# Substitutions in a minibinder against a Bacteroidota response regulator

The target was a response regulator from Bacteroidota.

Target sequence: MANEDKKIFICDDDQGILDVLEIILESQGYMIFKEIDSTLLFNKLKEEKGDLLLLDLWMPVLSGHELINIIRKDPQTKKLPIIVLSASRNEKDMALNAGANQFISKPFDMDEIITSVEKIIK

Starting binder sequence: RRSSSSSLSSAEKFAILRKFNADFRKLLADVRENGDEADAFEVLSKIFENSDVDSVIGQAIKRFMRRQFTDFIDAQ

Predicted complex (target, then binder):
Amino acid sequence: MANEDKKIFICDDDQGILDVLEIILESQGYMIFKEIDSTLLFNKLKEEKGDLLLLDLWMPVLSGHELINIIRKDPQTKKLPIIVLSASRNEKDMALNAGANQFISKPFDMDEIITSVEKIIK
Amino acid sequence: RRSSSSSLSSAEKFAILRKFNADFRKLLADVRENGDEADAFEVLSKIFENSDVDSVIGQAIKRFMRRQFTDFIDAQ
């Protein structure tokens, strides 16, 4: 399957998570856009049309839950697939109800990321 | 093109990560089965020491693994 034209945004306030997710997903052929600052993400999504967003929930200033709401309300981004990454399993139902398409618990495995992305982005 | 033999391809970065991940997965399995967190911190330290990767990529992987380990311990 050709992945080279698929664009994945990753938003997490941890640089290590961003860098490792980039390593994983670039190895699968995707084009990766990293954003450490949650307050900048939405404008970047409107500037560059993405095919998938991997989104952390616990971020300073603008949370992942708030971002999902913003994304789902805008016509340009409301259909964007969203995978949530979170250390708190208690937030799974809230994330899915806010409009996330999938939830992955931290710590995550490399194969779990690859499989989940492949399943949703096709 | 300038020779940047120290620059790593996506495949090379992934291979480095896979090696760390294999050791890390074994560590998590041992902690889950045996429950000895003190030994686990020592093993994690040895995974980092045995790595020849002092590059930016190696440091990113080590930071990531430390975060993943903390999340794992907190979830136990």

Every structure and binding outcome described here was predicted by computation, and none was measured.

1. The first mutant combined R67K and Q68I in binder helix 3. R67 had formed a salt bridge with target D14, close to the like-charged K106, while Q68 had touched target P107 and hydrogen-bonded to the F108 backbone. The pair appeared to impair predicted binding severely and was discarded. K67 and I68 still touched target D14 and P107, respectively, but without the polar bonds, and binder R25 lost its salt bridge to target D109. Isoleucine's side chain cannot hydrogen-bond, which may explain part of the loss.

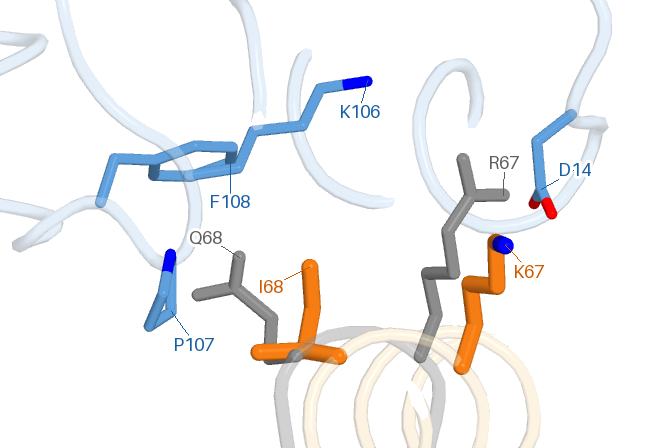
Q68I and R67K beside target D14, K106, P107 and F108, with old side chains gray, new ones orange and target residues blue. Only one of the repeated predictions is pictured each time, with dashes for its possible hydrogen bonds; a bond that most other predictions lack is treated as absent in the text.

2. F64I and F72N replaced two aromatic residues of helix 3. F64 had covered target G16, I17, V20 and F108, and F72 had rested against target P107. Next to the starting design, this mutant was predicted to bind far worse. It could not be placed reliably on the target. Aromatic rings stack well against proline, so losing F72 may have mattered, although neither substitution was isolated.

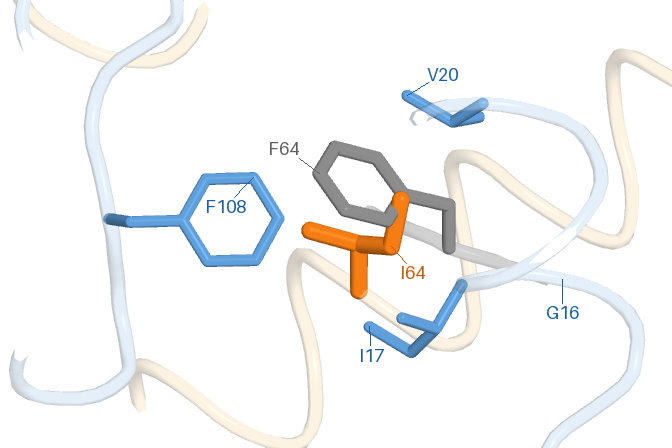
F64I, laid onto the earlier design's pose, with target G16, I17, V20 and F108.

3. F14I was paired with Q68L. In helix 1, F14 had contacted target I23, I24, S27 and M110, while Q68 had bonded to the target's F108 backbone. Under these substitutions, computed affinity fell sharply. No dependable binding geometry emerged, and either reduced hydrophobic coverage or the missing glutamine amide could have been responsible.

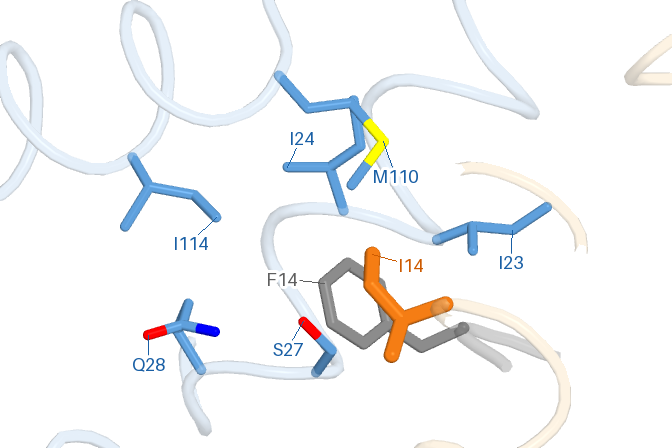
F14I with target I23, I24, S27, Q28, M110 and I114.

4. Q68F and D71R altered the stretch of helix 3 where Q68 had met target P107 and F108, and D71 had touched target K106. With both in place, the binder was expected to bind far more weakly. Its position on the target was uncertain. Phenylalanine cannot replace glutamine's hydrogen bond, and arginine may have been repelled by the target lysine.

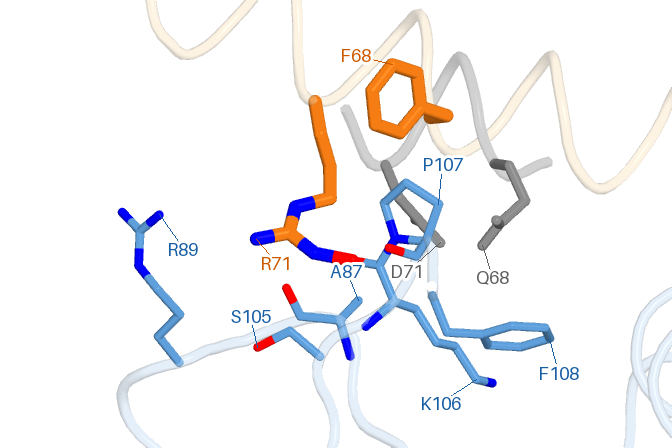
D71R and Q68F with target A87, R89, S105, K106, P107 and F108.

5. F64L put a smaller side chain at the target patch around I17 and V20, and F72W enlarged the ring that had met target P107. Adopting them meant a large predicted loss of binding. The complex was too uncertain to reveal a cause, though tryptophan may have fitted poorly in the space phenylalanine had occupied.

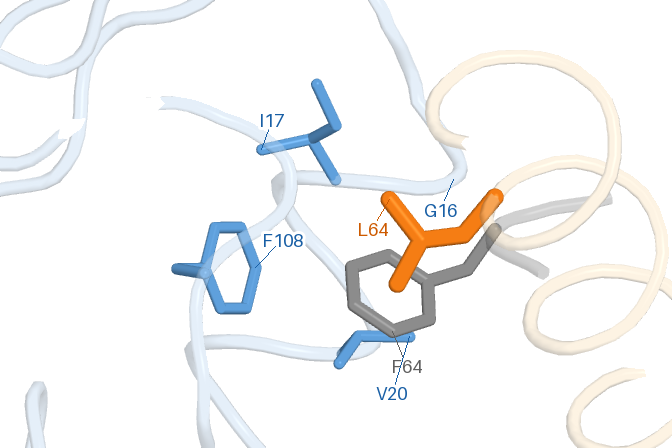
F64L with target G16, I17, V20 and F108.

6. R18K changed a helix 1 residue that had grazed target M110, and D71G removed the side chain lying against target K106. The combination appeared to impair modelled binding, so the starting design remained the best design so far. K18 made fuller contact with target M110, but G71 left target K106 and only brushed P107. The lost contact, or glycine's tendency to loosen helices, may have been the cost.

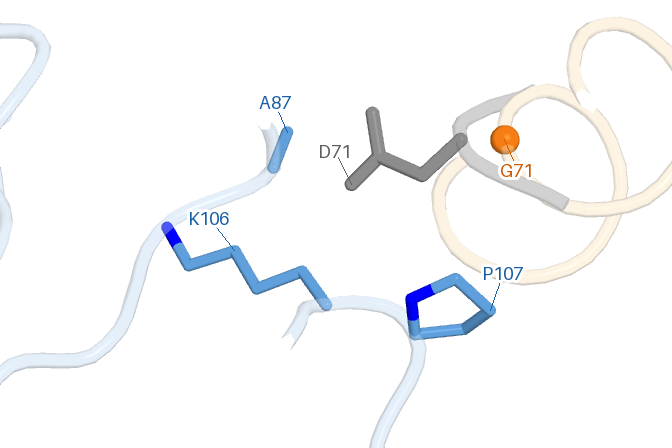
D71G with target A87, K106 and P107.

7. S10P was combined with F64G. S10, early in helix 1, had touched target E26, and F64 had lain across target G16, I17, V20 and F108. Next to the starting design, the mutant was predicted to bind better, and it became the best design so far. P10 still met target E26, while G64 only skimmed the surface. Binder F24 and L28 now reached target P107, and binder I61 reached target I23. Removing the ring may have let the helices settle closer, and proline may have suited the helix start, but their contributions were not separated.

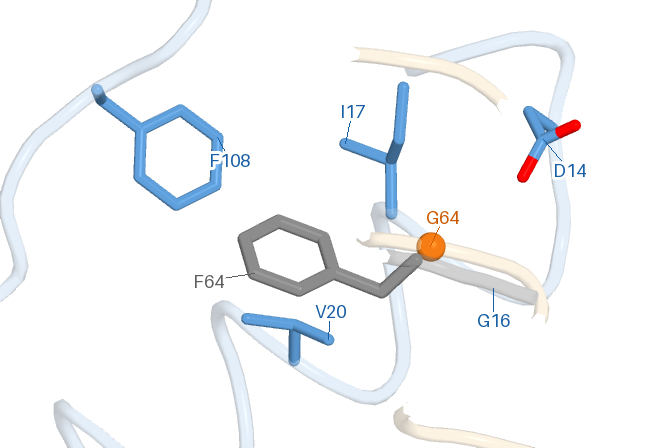
F64G with target D14, G16, I17, V20 and F108.

8. R18V, L28M and Q68V were made on this new background. R18 had contacted target M110, L28 had met target P107, and Q68 had nestled among target I17, P107 and F108, retaining its backbone hydrogen bond. Under the three substitutions, predicted affinity dropped steeply. No reliable complex was obtained. Valine lacks glutamine's amide and is a poor helix former, and either property could have contributed.

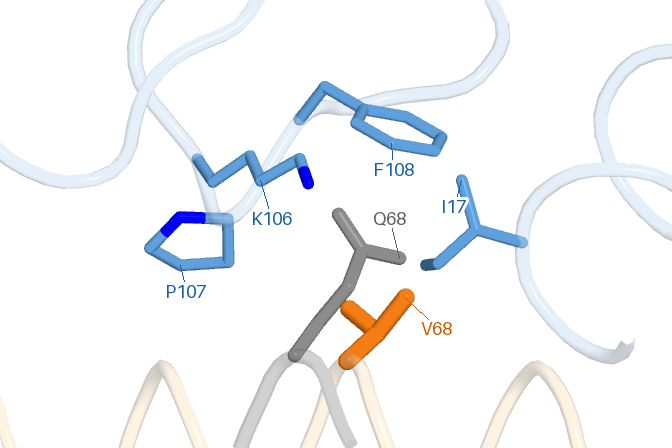
Q68V with target I17, K106, P107 and F108.

9. F24Q and G64E introduced polar side chains where F24, in helix 1, had touched target P107 and G64 had lightly approached target D14, G16, I17 and V20. With these in place, the binder was modelled as binding far worse. Its placement was unresolved, but glutamate plausibly suited neither the nonpolar patch nor the negative charge of target D14.

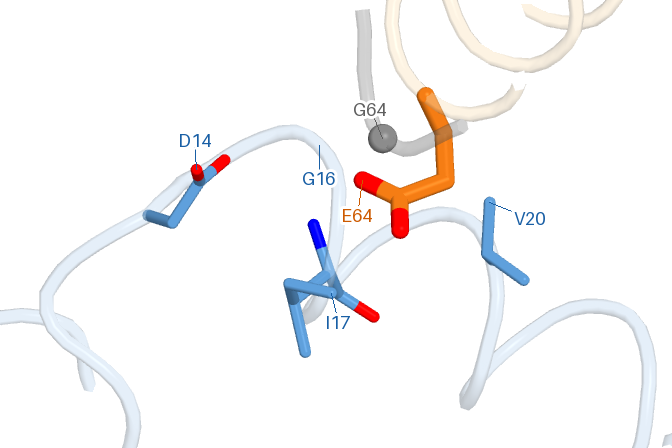
G64E with target D14, G16, I17 and V20.

10. L17V and R18P changed adjacent residues of helix 1. L17 had sat among target V20, I23, I24 and M110, and R18 had also touched that methionine. Taking on the pair brought a large loss of computed binding. No trustworthy arrangement was found. A mid-helix proline probably disturbed the backbone, and the shorter valine may have left the hydrophobic patch underfilled.

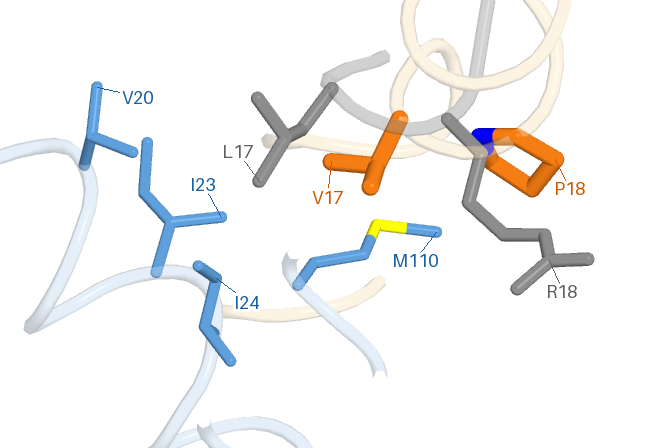
L17V and R18P, laid onto the earlier design's pose, with target V20, I23, I24 and M110.

11. A22E altered a helix 1 position with no lasting target contact, and A60P replaced a helix 3 residue lying against target D19. Together they appeared to weaken predicted binding and were not retained. The binder shifted, bringing P60 against target Q15, while E22 stayed out of contact. Binder R18 gained a salt bridge to target D111, but helix 1 lost contacts with target I23, I24 and M110. Proline may have distorted helix 3 and so changed how the binder sat.

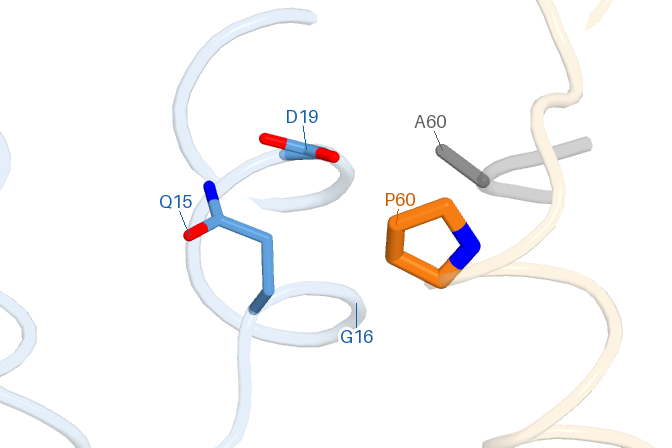
A60P, with the old binder laid onto the new pose, beside target Q15, G16 and D19.

12. R67H was paired with Q68K. R67 had formed salt bridges with target D13 and D14 and touched I17, while Q68 had bonded to the target's F108 backbone. Next to the best design so far, the mutant was predicted to bind far worse. Its contacts could not be assigned with confidence. Lysine may have been a poor substitute for a neutral amide in largely nonpolar surroundings.

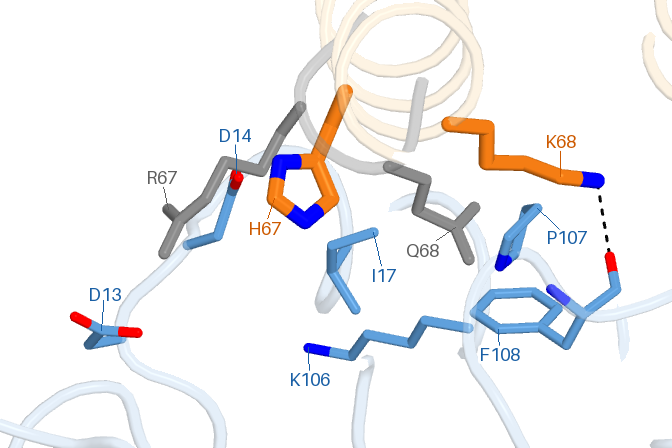
Q68K and R67H with target D13, D14, I17, K106, P107 and F108.

13. S4K changed a loop residue without stable target contacts, and R67K replaced the arginine that had paired with target D13 and D14. Under these substitutions, predicted affinity held roughly steady, and neither was kept. K4 remained unengaged, while K67 touched target D14 and I17 without salt bridges. Those bridges therefore seemed dispensable, which pointed to Q68I as the likelier source of the first mutant's loss.

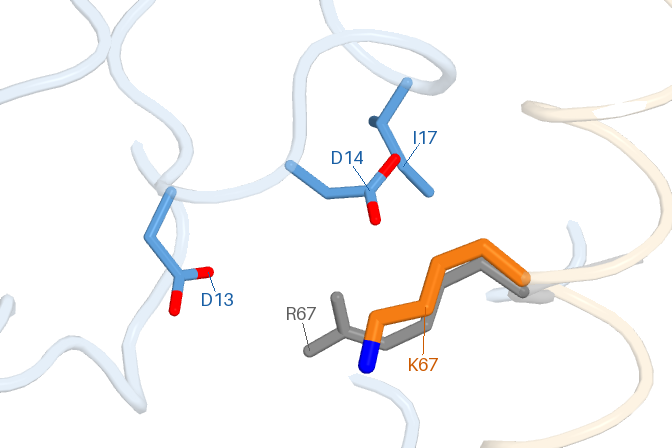
R67K with target D13, D14 and I17.

14. D71I and A75Q lay near the end of helix 3, where both original residues had only grazed target A87. With them in place, the binder was expected to bind better, and both were carried forward. I71 lay against target A87 and K106, and Q75 hydrogen-bonded to the backbone of those residues. Binder R63 gained a salt bridge with target D19, whereas binder F24 and L28 left target P107 and binder R67 lost its bridge to target D13. Nonpolar contact and backbone bonding may together have secured the helix end.

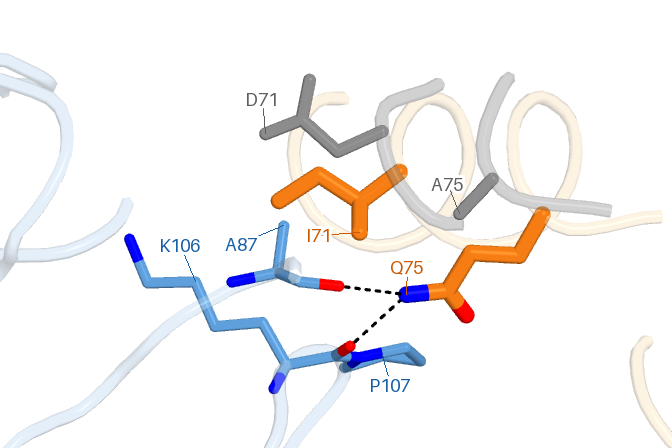
A75Q and D71I with target A87, K106 and P107.

15. P10L, K13D and R25K all fell in helix 1. P10 had touched target E26, K13 had met target I23 and formed a salt bridge with E26, and R25 had paired with target D109 and D111. Adopting the set produced a large predicted loss of binding. L10 only brushed target E26, binder D13 made no lasting contact, and K25 bridged to target D109 alone. Binder F14 and L17 also lost hydrophobic contacts. Charge reversal beside target E26 was a plausible cause, though it was not isolated.

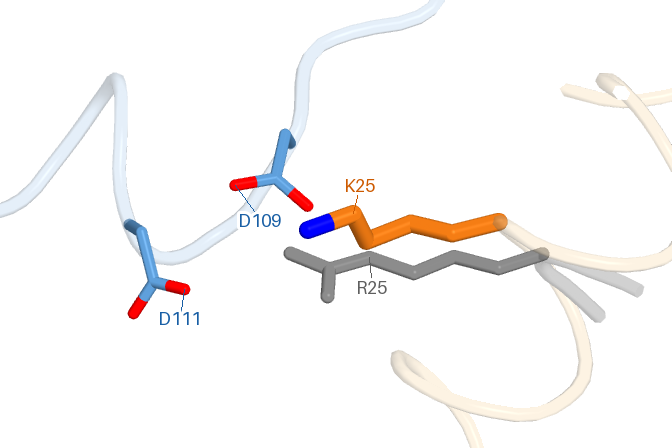
R25K with target D109 and D111.

16. P10M replaced the proline beside target E26, and Q68W replaced the glutamine lying among target I17, P107 and F108. The pair appeared to impair computed binding greatly, and no credible docking emerged. Tryptophan was probably unable to reproduce glutamine's fit and backbone hydrogen bond, consistent with the earlier mutants at this position.

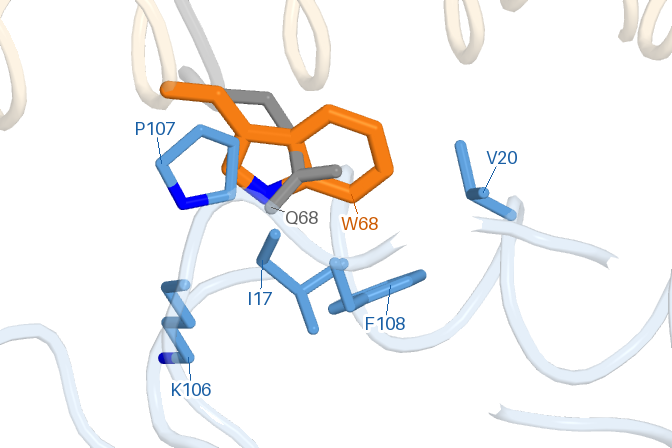
Q68W with target I17, V20, K106, P107 and F108.

17. A11K was combined with R67K. A11, in helix 1, had made no persistent contact, while R67 had touched target I17 and formed a salt bridge with D14. Next to the best design so far, the mutant was predicted to bind about equally well and was not adopted. K11 hydrogen-bonded to the backbone of target S27, and K67 kept its neighbors but lost the bridge. The two effects may have been small or may have cancelled.

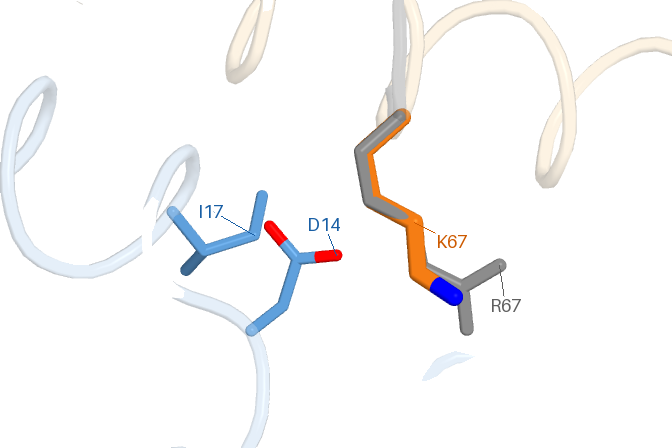
R67K with target D14 and I17.

18. R25Q, D39K and S55P fell in helices 1, 2 and 3, respectively. R25 had formed salt bridges with target D109 and D111, whereas D39 and S55 had made no sustained contact. Under these substitutions, predicted affinity rose, and all were kept. Q25 and binder N21 now hydrogen-bonded to target D109, and binder L28 regained target P107. K39 and P55 stayed off the interface. The amides may have suited target D109, although effects of the other substitutions on the binder's charge or fold could not be excluded.

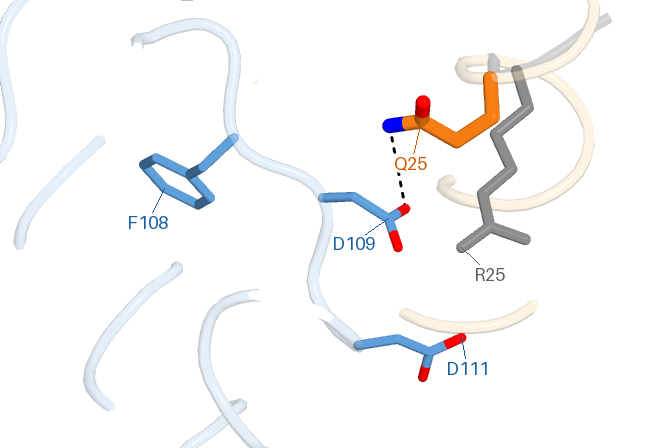
R25Q with target F108, D109 and D111.

This last mutant was the best design overall and was predicted to bind far better than the starting design, with a confidently modelled interface. It carried S10P, R25Q, D39K, S55P, F64G, D71I and A75Q.

Final binder sequence: RRSSSSSLSPAEKFAILRKFNADFQKLLADVRENGDEAKAFEVLSKIFENSDVDPVIGQAIKRGMRRQFTIFIDQQ

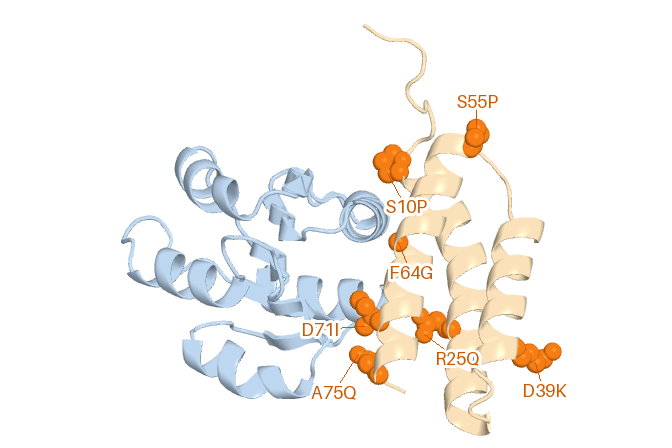
The final complex, with the target pale blue, the binder pale orange and side chains that differ from the start shown as orange spheres.

Taken together, the predictions favored a binder that covered the target's hydrophobic surface with helices 1 and 3 and placed neutral amides around it. On helix 1, the large nonpolar F14 and L17 covered target V20, I23, I24, M110 and I114. P10 and the positive K13 lay near target E26 and I23, while the amides of binder N21 and Q25 bonded to target D109.

On helix 3, the favored arrangement had glycine at position 64, glutamine at 68 for the target's F108 backbone, and phenylalanine at 72 against target P107. A nonpolar residue at 71 and glutamine at 75 engaged target A87 and K106. Position 67 accepted either arginine or lysine, and salt bridges there and at position 25 seemed optional.

The predictions most consistently disfavored mutants that replaced binder Q68. They also disfavored those with acidic residues at binder positions 13 or 64, smaller side chains at 14 or 17, replacements of F72, or proline at 18 or 60, although proline was accommodated at 10 and 55. Because every mutant carried more than one substitution, these preferences for individual positions remained inferences.